# Fitting a minibinder to a polar site on an HNH endonuclease

How does a small protein grip a surface rich in serines, asparagines and charged groups? Water already satisfies such groups, so a binder must replace the hydrogen bonds it displaces while using what nonpolar surface is available. Here the target is an HNH endonuclease, possibly a single domain of it, and the binder has 63 residues. All structures and outcomes below are computed predictions, not laboratory measurements.

Target sequence: MRPISKGPIPTDTSGNEINFHKYQDARGKLIERLGEICSYCEMHLDSSLAVEHVIPKKPESSGETIQERELDWHNFLLACPNCNSTKGNKDVVPDDYFWPDKDNTFRAFNYSEGGIITPSTELSAELQGKANATIELTGLDKRPL

Starting binder: NELFEKLVPIFVEIIKNKSDEEIKKFVEIFNGDLYVEAWVEAAKRTGDKEKVDKIVDFINDLY

Computed backbone of the complex, before any changes:
């Protein structure tokens, strides 16, 4: 999982912040800034990229769409369908995980032979637990490359 | 995987012959990890990029 930068809320040609009416409308700008690459597993996907909601818009606890999460640029990443569906609608407390747009995720994980992903041994025990939680949330250990 | 190989042709036929509303309902029923892979592969096999985007979004609408 490499560090990424999606940048600030997109603006129109007049410099006004864009208000998204549906999350799908953000896909083009996310691709422009991040490339056609999954934010979690780094798989290069042609056009099969989801607008990932970091905090699920339809959380398991409520089962209803939360509009503030659905349309918020700050809650968007790009993910492959597999990472998106594996993370699913699990309730996410962001501080329990590492995020590629907020953290130095390059130093958080160890990549071994066969594409096996584990927590970096350079981390404290607490931070290794956080890295492991991130792997489990996204299912990175279930998709050998 | 034998199940995956059987699912993909079935999903291709659904994508080609059903309305977007009906396809979305099928995705809402069949959406575990293996099904997600089969839906995406099936959509890609149609050669229609708009169908790939729709399938990805139907899956994402669950979360």
């Amino acid at each position: 999982m490499r560090p990424i930068s999606k940048g600030p809320i997109p603006t129109d040609t007049s410099g006004n912040e864009i208000n998204f009416h549906k999350y799908q409308d953000a896909r083009g700008k996310l691709i422009e800034r991040l490339g056609e690459i999954c934010s979690y597993c780094e798989m290069h996907l042609d056009s099969s990229l989801a607008v990932e909601h970091v905090i699920p818009k339809k959380p398991e606890s409520s089962g209803e769409t939360i509009q503030e999460r659905e349309l918020d640029w700050h809650n968007f990443l790009l993910a492959c369908p597999n990472c998106n569906s594996t993370k699913g609608n699990k309730d996410v407390v962001p501080d329990d995980y590492f995020w590629p747009d907020k953290d130095n995720t390059f130093r958080a994980f160890n990549y071994s032979e066969g594409g096996i992903i584990t927590p970096s041994t350079e981390l404290s025990a607490e931070l290794q637990g956080k890295a492991n939680a991130t792997i489990e949330l996204t299912g990175l250990d279930k998709r050998p490359l | 995987n034998e199940l995956f190989e059987k699912l993909v042709p079935i999903f291709v036929e659904i994508i080609k012959n059903k309305s977007d509303e009906e396809i979305k309902k099928f995705v809402e029923i069949f959406n575990g990890d293996l099904y997600v892979e089969a839906w995406v592969e099936a959509a890609k096999r149609t050669g229609d990029k708009e169908k790939v985007d729709k399938i990805v979004d139907f899956i994402n609408d669950l979360y």

The starting binder, our first working design, meets the target through helices 3 and 4 and its terminal residue. Every mutation is in the binder.

## p.Asp53Glu

What does one extra methylene in helix 4 do? p.Asp53Glu is predicted to stabilize the complex and joins the working design. Both side chains only graze target Arg27 and Ser47, so the contacts leave the gain unexplained, although glutamate may reach closer to the arginine's positive charge.

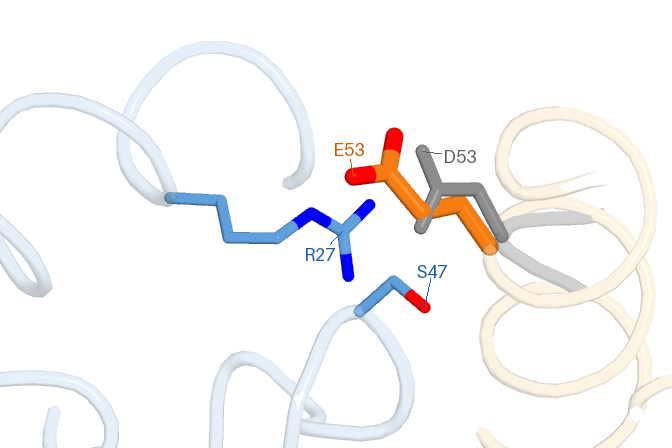
p.Asp53Glu, with the old side chain gray, the new one orange, and target Arg27 and Ser47 blue. Here and below, any dashes link polar atoms that lie close in one sampled model; a bond that most other predictions lack is treated as absent in the text.

## p.Asp57Ser

Can a hydroxyl stand in for a carboxylate one turn along? p.Asp57Ser is predicted to destabilize the complex and is dropped. Binder Asp57 makes a salt bridge with target Arg27, a backbone hydrogen bond to Tyr23 and contact with Gln24. With serine the binder has no reliable placement, perhaps for want of that charge pair.

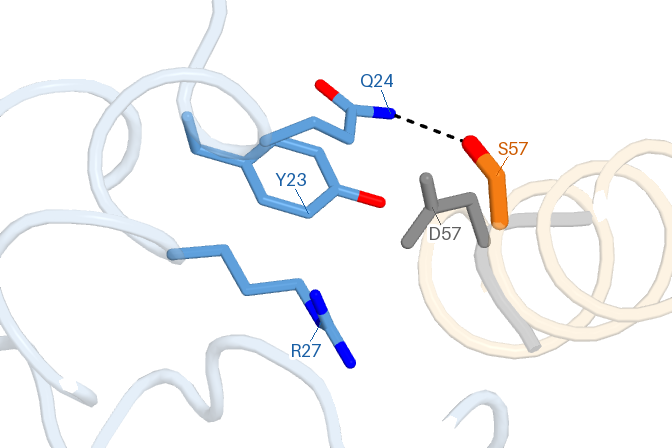
p.Asp57Ser beside target Tyr23, Gln24 and Arg27.

## p.Glu2Leu

Does helix 1 matter? The prediction for p.Glu2Leu is a more stable complex, and the mutation is kept. Neither residue keeps contact with the target, but binder Lys49 gains a salt bridge to target Asp46, so the benefit is presumably indirect.

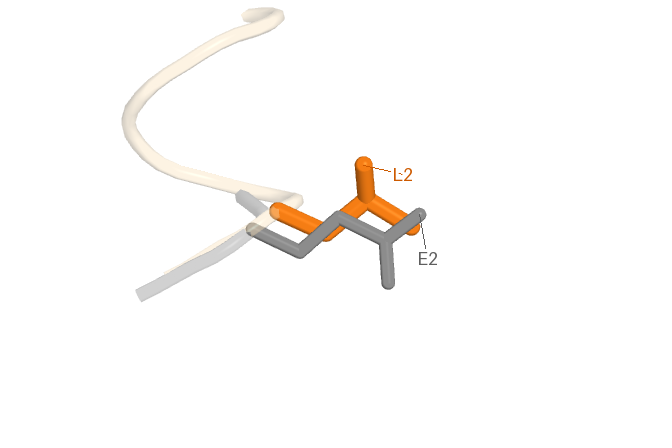
p.Glu2Leu, with no target residue near enough to draw.

## p.Glu13Asp, p.Lys18Tyr, p.Lys25Glu and p.Glu53Gln

What if position 53 becomes neutral alongside three changes outside the interface? The set is predicted to destabilize the complex greatly and is discarded. In the working design, Glu53 now forms a salt bridge with target Arg27. Glutamine rests against that arginine and hydrogen-bonds to the target's Leu49 backbone, while binder Lys49 loses its bridge. Lost charge pairing is a plausible cause, though no mutation is isolated.

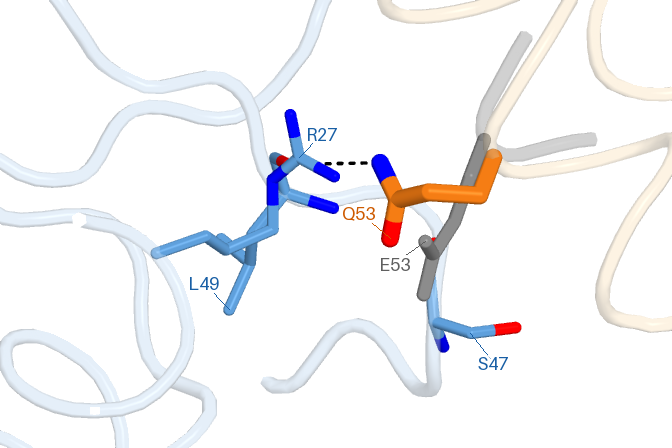
p.Glu53Gln near target Arg27, Ser47 and Leu49.

## p.Lys49Glu, p.Val56Gln, p.Asp57Glu and p.Asp61Glu

How does a more acidic, more polar helix 4 fare? A large destabilization is predicted, so the working design stands. The new binder cannot be placed with confidence. Glu49 might repel target Asp46, Gln56 might crowd target Ser48 and Ala50, and the longer acids might fit poorly around target Tyr23.

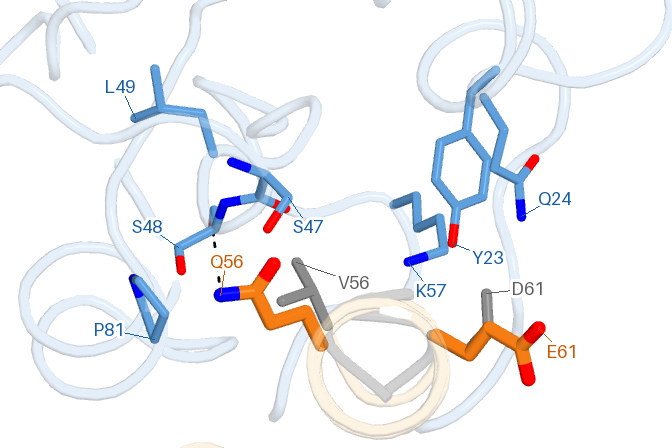
p.Val56Gln and p.Asp61Glu, with target residues including Tyr23, Gln24 and Ser48.

## p.Val56Met

And a longer nonpolar residue at 56, on its own? p.Val56Met is predicted to destabilize the complex severely and is rejected. Valine nestles against target Ser48 and Ala50, whereas methionine leaves the binding arrangement uncertain. This spot probably suits a compact side chain.

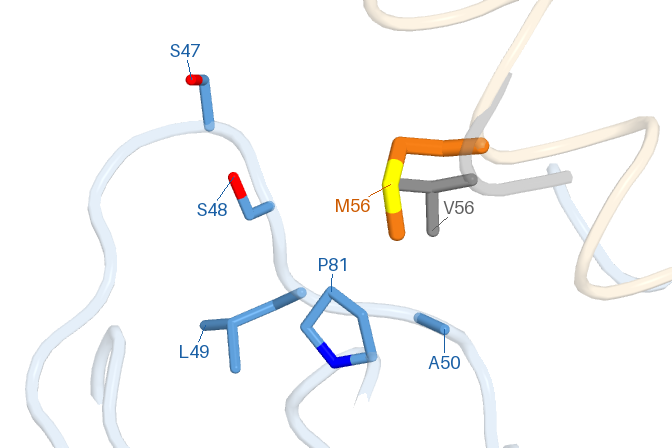
p.Val56Met among target Ser47, Ser48, Leu49, Ala50 and Pro81.

## p.Glu37Phe, p.Glu53Arg, p.Asn60Ser and p.Asp61Glu

What happens when both contacting helices change? The modelled complex is far less stable, and none of these mutations is kept. No dependable arrangement emerges. Arg53 would face the like charge of target Arg27, and serine may be too short for binder Asn60's hydrogen bonds to target Val51 and Asn84, but the effects cannot be separated.

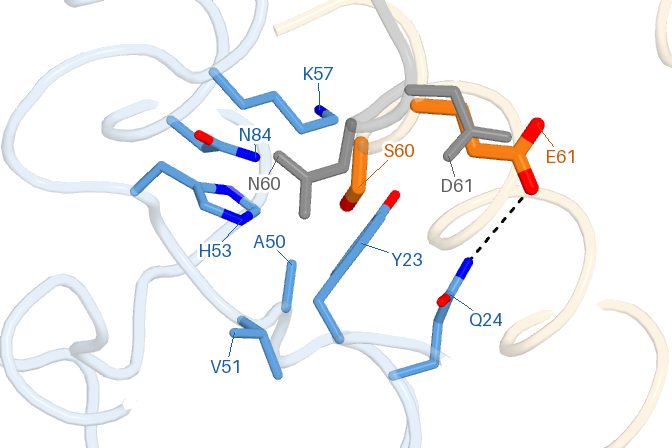
p.Asn60Ser and p.Asp61Glu, with target residues including Tyr23, Val51 and Asn84.

## p.Glu37Met

Would helix 3 benefit from more nonpolar surface? p.Glu37Met is predicted to destabilize the complex and is set aside. Glutamate only brushes target Asn82, while methionine lies against Pro81, Asn82 and Leu145. The added contact does not explain the result, and warns against equating more touching with a better fit.

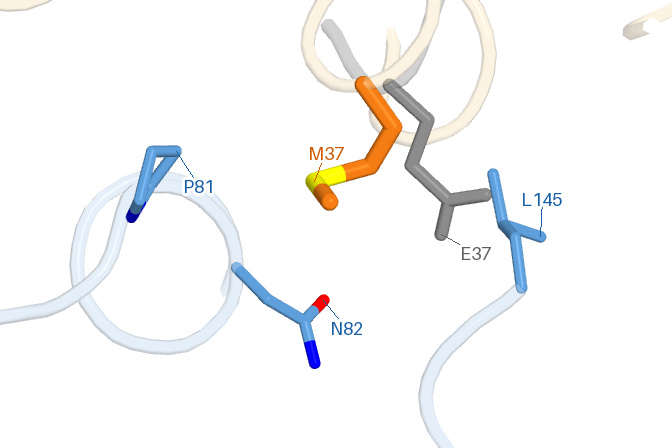
p.Glu37Met beside target Pro81, Asn82 and Leu145.

## p.Glu37Leu, p.Val52Asn, p.Asp57Asn and p.Tyr63Thr

What about changes running from helix 3 to the terminus? Together they are predicted to destabilize the complex sharply, and all are dropped. Binder Tyr63 pairs its backbone with target Lys57 and Lys58 and lies against Asn84, Ser85 and Gly88. The mutant has no trustworthy placement; losing that ring, the charge at 57 or Val52's contact with target Ser48 could each contribute.

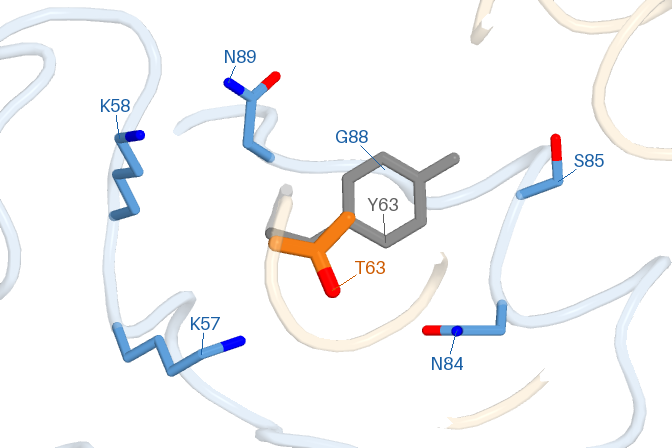
p.Tyr63Thr, with target residues including Lys57, Lys58, Asn84 and Ser85.

## p.Asn60Tyr

Is there a place for an aromatic ring late in helix 4? p.Asn60Tyr lowers the predicted stability, so asparagine stays. Asn60 hydrogen-bonds to target Asn84 and the Val51 backbone. Tyrosine bonds instead to the backbones of target Ser48, Ala79 and Cys80, while binder Lys49 and Val52 lose their contacts. The ring may be pushing the helix out of position.

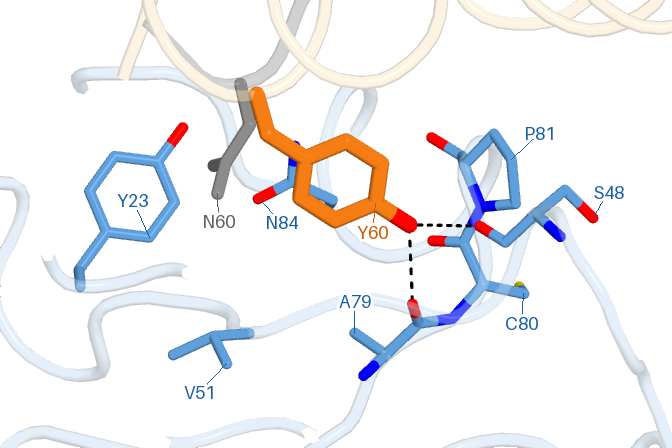
p.Asn60Tyr, with target residues including Ser48, Val51, Ala79, Cys80 and Asn84.

## p.Glu53Asp

With Leu2 in place, does length at 53 still count? Reverting by p.Glu53Asp is predicted to destabilize the complex greatly, and glutamate remains. The salt bridge to target Arg27 dwindles to a glancing contact, and binder Lys49 loses its bridge to target Asp46. Since the charge is unchanged, reach appears to matter.

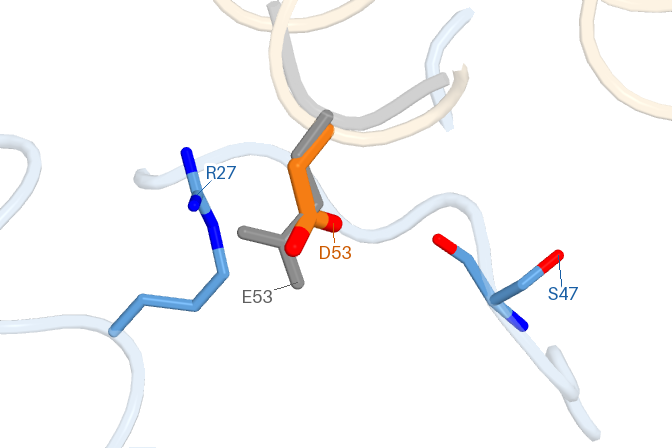
p.Glu53Asp near target Arg27 and Ser47.

## p.Lys49Pro, p.Asp57Glu, p.Asp61Glu and p.Tyr63Met

How do a proline, two longer acids and a terminal methionine combine? Strong destabilization is predicted, leaving the working design unchanged. The binder's position becomes uncertain. Proline cannot form lysine's salt bridge with target Asp46, and methionine lacks tyrosine's flat ring, but the acids may share the blame.

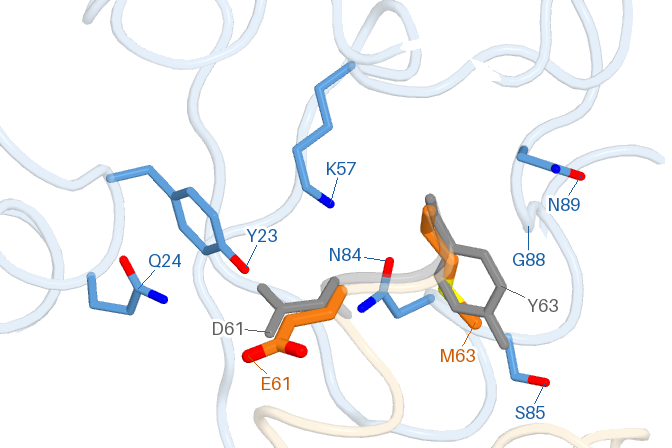
p.Tyr63Met and p.Asp61Glu, with target residues including Tyr23, Asn84 and Ser85.

## p.Lys49Ser

What does position 49 contribute alone? p.Lys49Ser is predicted to make the complex much less stable and is not kept. Lysine pairs with target Asp46 and touches Ser47, while serine holds no lasting contact. A long, positive side chain seems to suit this target loop.

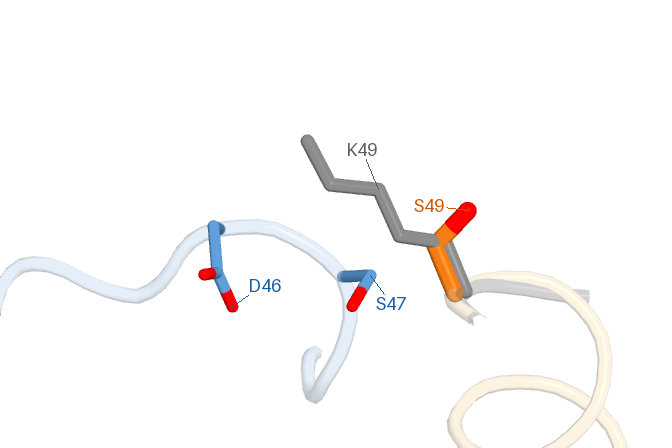
p.Lys49Ser beside target Asp46 and Ser47.

## p.Phe4Leu, p.Lys44Tyr, p.Lys51Val and p.Ile59Gln

What comes of changing four residues with little or no target contact? This design is predicted to stabilize the complex greatly and becomes the working design. In helix 3, Lys44 only skims target Ser48, whereas Tyr44 presses against it and hydrogen-bonds to both Ser48 and Asp46. Binder Gln59 just reaches target Pro81, and positions 4 and 51 stay out of contact. Elsewhere, binder loop residue Asp33 gains hydrogen bonds to target Ser85 and Thr86. Tyrosine, offering both a ring and a hydroxyl, is a tempting explanation, but the credit belongs to the set.

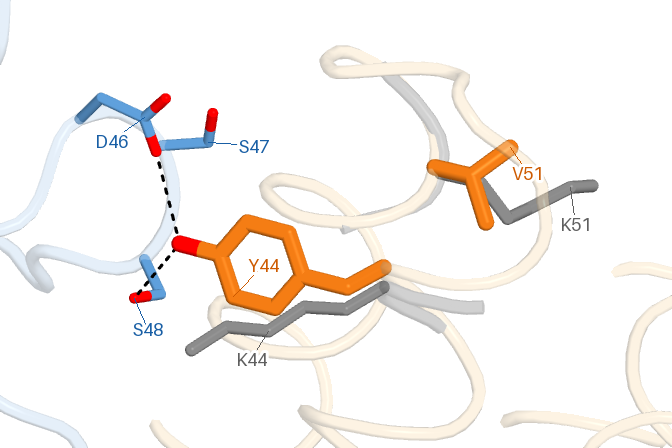
p.Lys44Tyr and p.Lys51Val, with target Asp46, Ser47 and Ser48.

## p.Asn60Gly

Does position 60 need a side chain at all? p.Asn60Gly destabilizes the predicted complex and is dropped. Glycine keeps the backbone hydrogen bond to target Lys57 but gives up Tyr23, Ala50, Val51 and Asn84. Binder Asp33 also loses part of its network, and glycine's flexibility may loosen the helix.

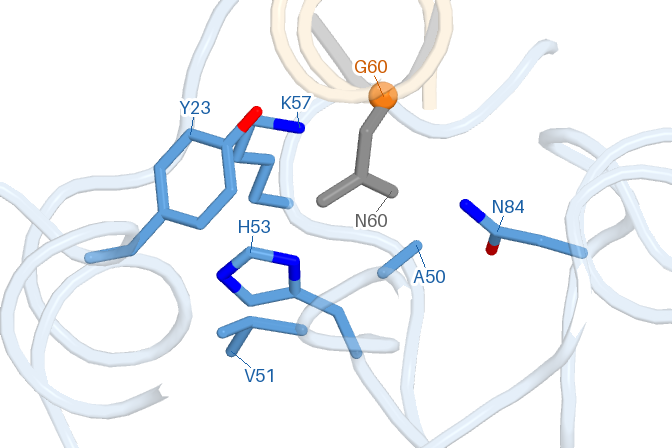
p.Asn60Gly, with target residues including Val51, Lys57 and Asn84.

## p.Asp57Ser

How does serine at 57 fare in the current working design? p.Asp57Ser is again predicted to destabilize the complex, so aspartate stays. This time the binder has a defined position: serine retains the backbone bond to target Tyr23 and hydrogen-bonds to Gln24. That apparently does not repay the lost salt bridge with target Arg27.

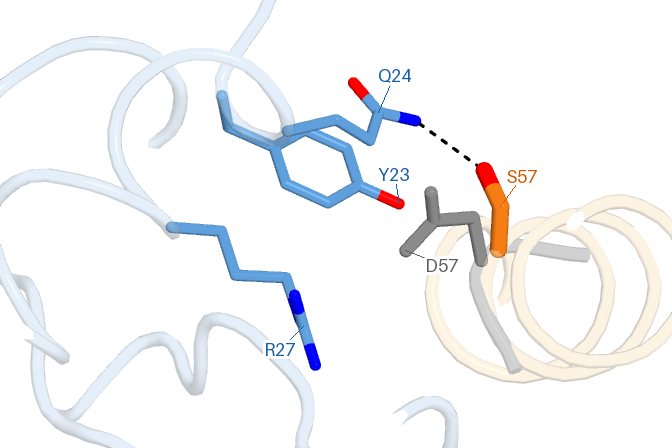
p.Asp57Ser among target Tyr23, Gln24 and Arg27.

## p.Asp57Leu

Could nonpolar contact serve there instead? A less stable complex is predicted for p.Asp57Leu, which is discarded. Leucine leans on target Tyr23 and Gln24, but the backbone hydrogen bond and salt bridge disappear. Both serine and leucine thus point to a role for negative charge.

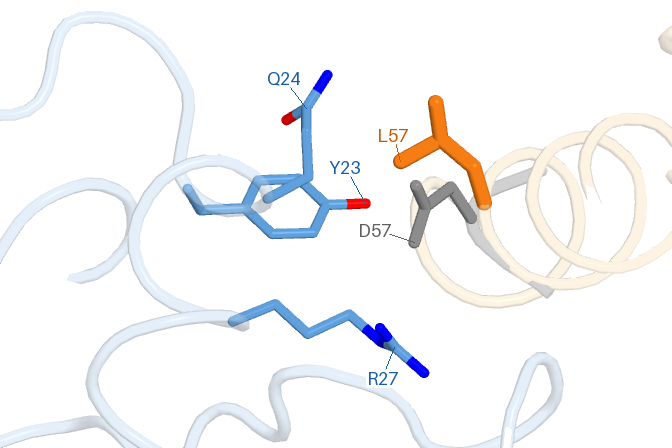
p.Asp57Leu beside target Tyr23, Gln24 and Arg27.

## p.Asn60Leu

What if position 60 keeps roughly its size but loses its polarity? p.Asn60Leu is predicted to destabilize the complex severely and is rejected. Leucine preserves contact with target Tyr23 and Ala50 and the backbone bond to Lys57, but cannot hydrogen-bond to Val51 or Asn84. It may cover those polar groups without satisfying them. Binder Lys49, Val56 and Asp57 also lose contacts.

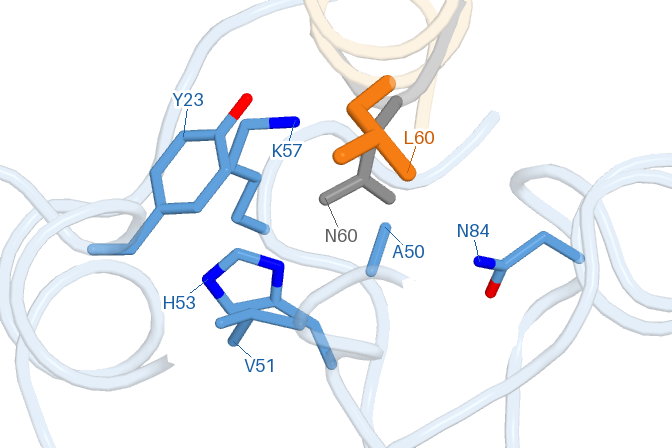
p.Asn60Leu, with target residues including Tyr23, Ala50, Val51 and Asn84.

## p.Leu62Trp

Does a large ring suit the end of helix 4? With p.Leu62Trp the predicted stability falls steeply, so leucine is retained. Leucine scarcely meets target Lys58 and Asn89. Tryptophan settles against that lysine, but binder Asp33 loses hydrogen bonds to target Ser85 and Thr86, which may outweigh the local gain.

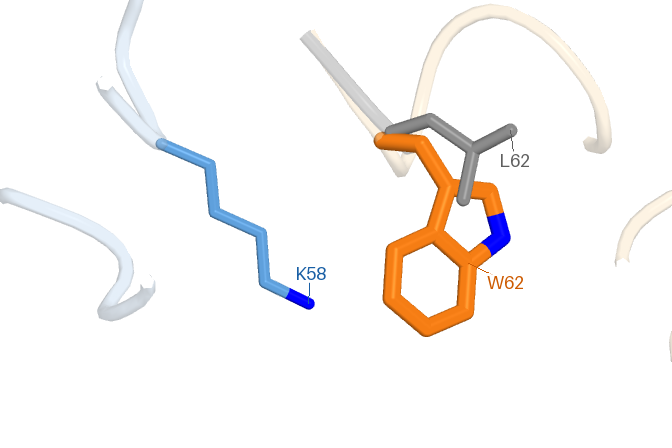
p.Leu62Trp beside target Lys58.

## What this target wants from a binder

The best design carries p.Glu2Leu, p.Phe4Leu, p.Lys44Tyr, p.Lys51Val, p.Asp53Glu and p.Ile59Gln. It is predicted to form a far more stable complex than the starting binder, with a confidently modelled interface.

Final binder: NLLLEKLVPIFVEIIKNKSDEEIKKFVEIFNGDLYVEAWVEAAYRTGDKEVVEKIVDFQNDLY

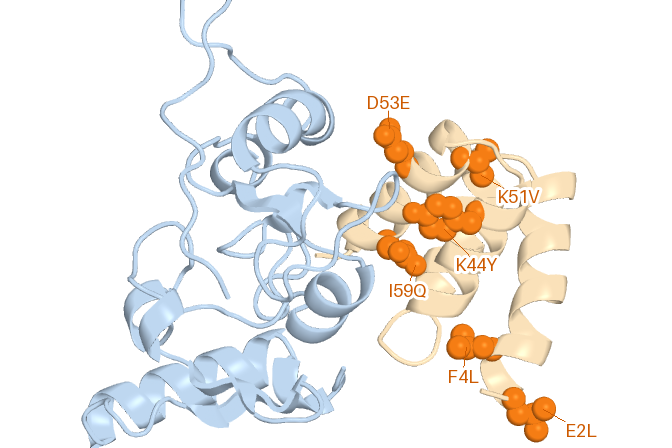
The final complex, with the target pale blue, the binder pale orange and side chains that differ from the start as orange spheres.

The predictions favor an interface carried mainly by helix 4. Binder Glu53 and Asp57 supply negative charge to target Arg27, with the longer acid preferred at 53. Binder Asn60 offers a small amide to the target's Val51 backbone and Asn84, and outperforms glycine, leucine and tyrosine. Compact Val56 suits target Ser48 and Ala50. Lysine is favored over serine at 49, although its only steady contact in the final model is with target Ser47.

Around this core, the favored design has binder Tyr44 bonding to target Asp46 and Ser48, Asp33 to target Ser85 and Thr86, and Asp61 to target Tyr23. Binder Val36 and Val40 cover target Pro81, while Val52 and Tyr63 add further packing. None of these supporting positions is tested alone.

The predictions disfavor removing the paired charges, adding bulk at 56, 60 or 62, and placing methionine at 37. On this polar surface, they favor side chains of matching charge, reach and hydrogen bonding over those that simply touch more of the target.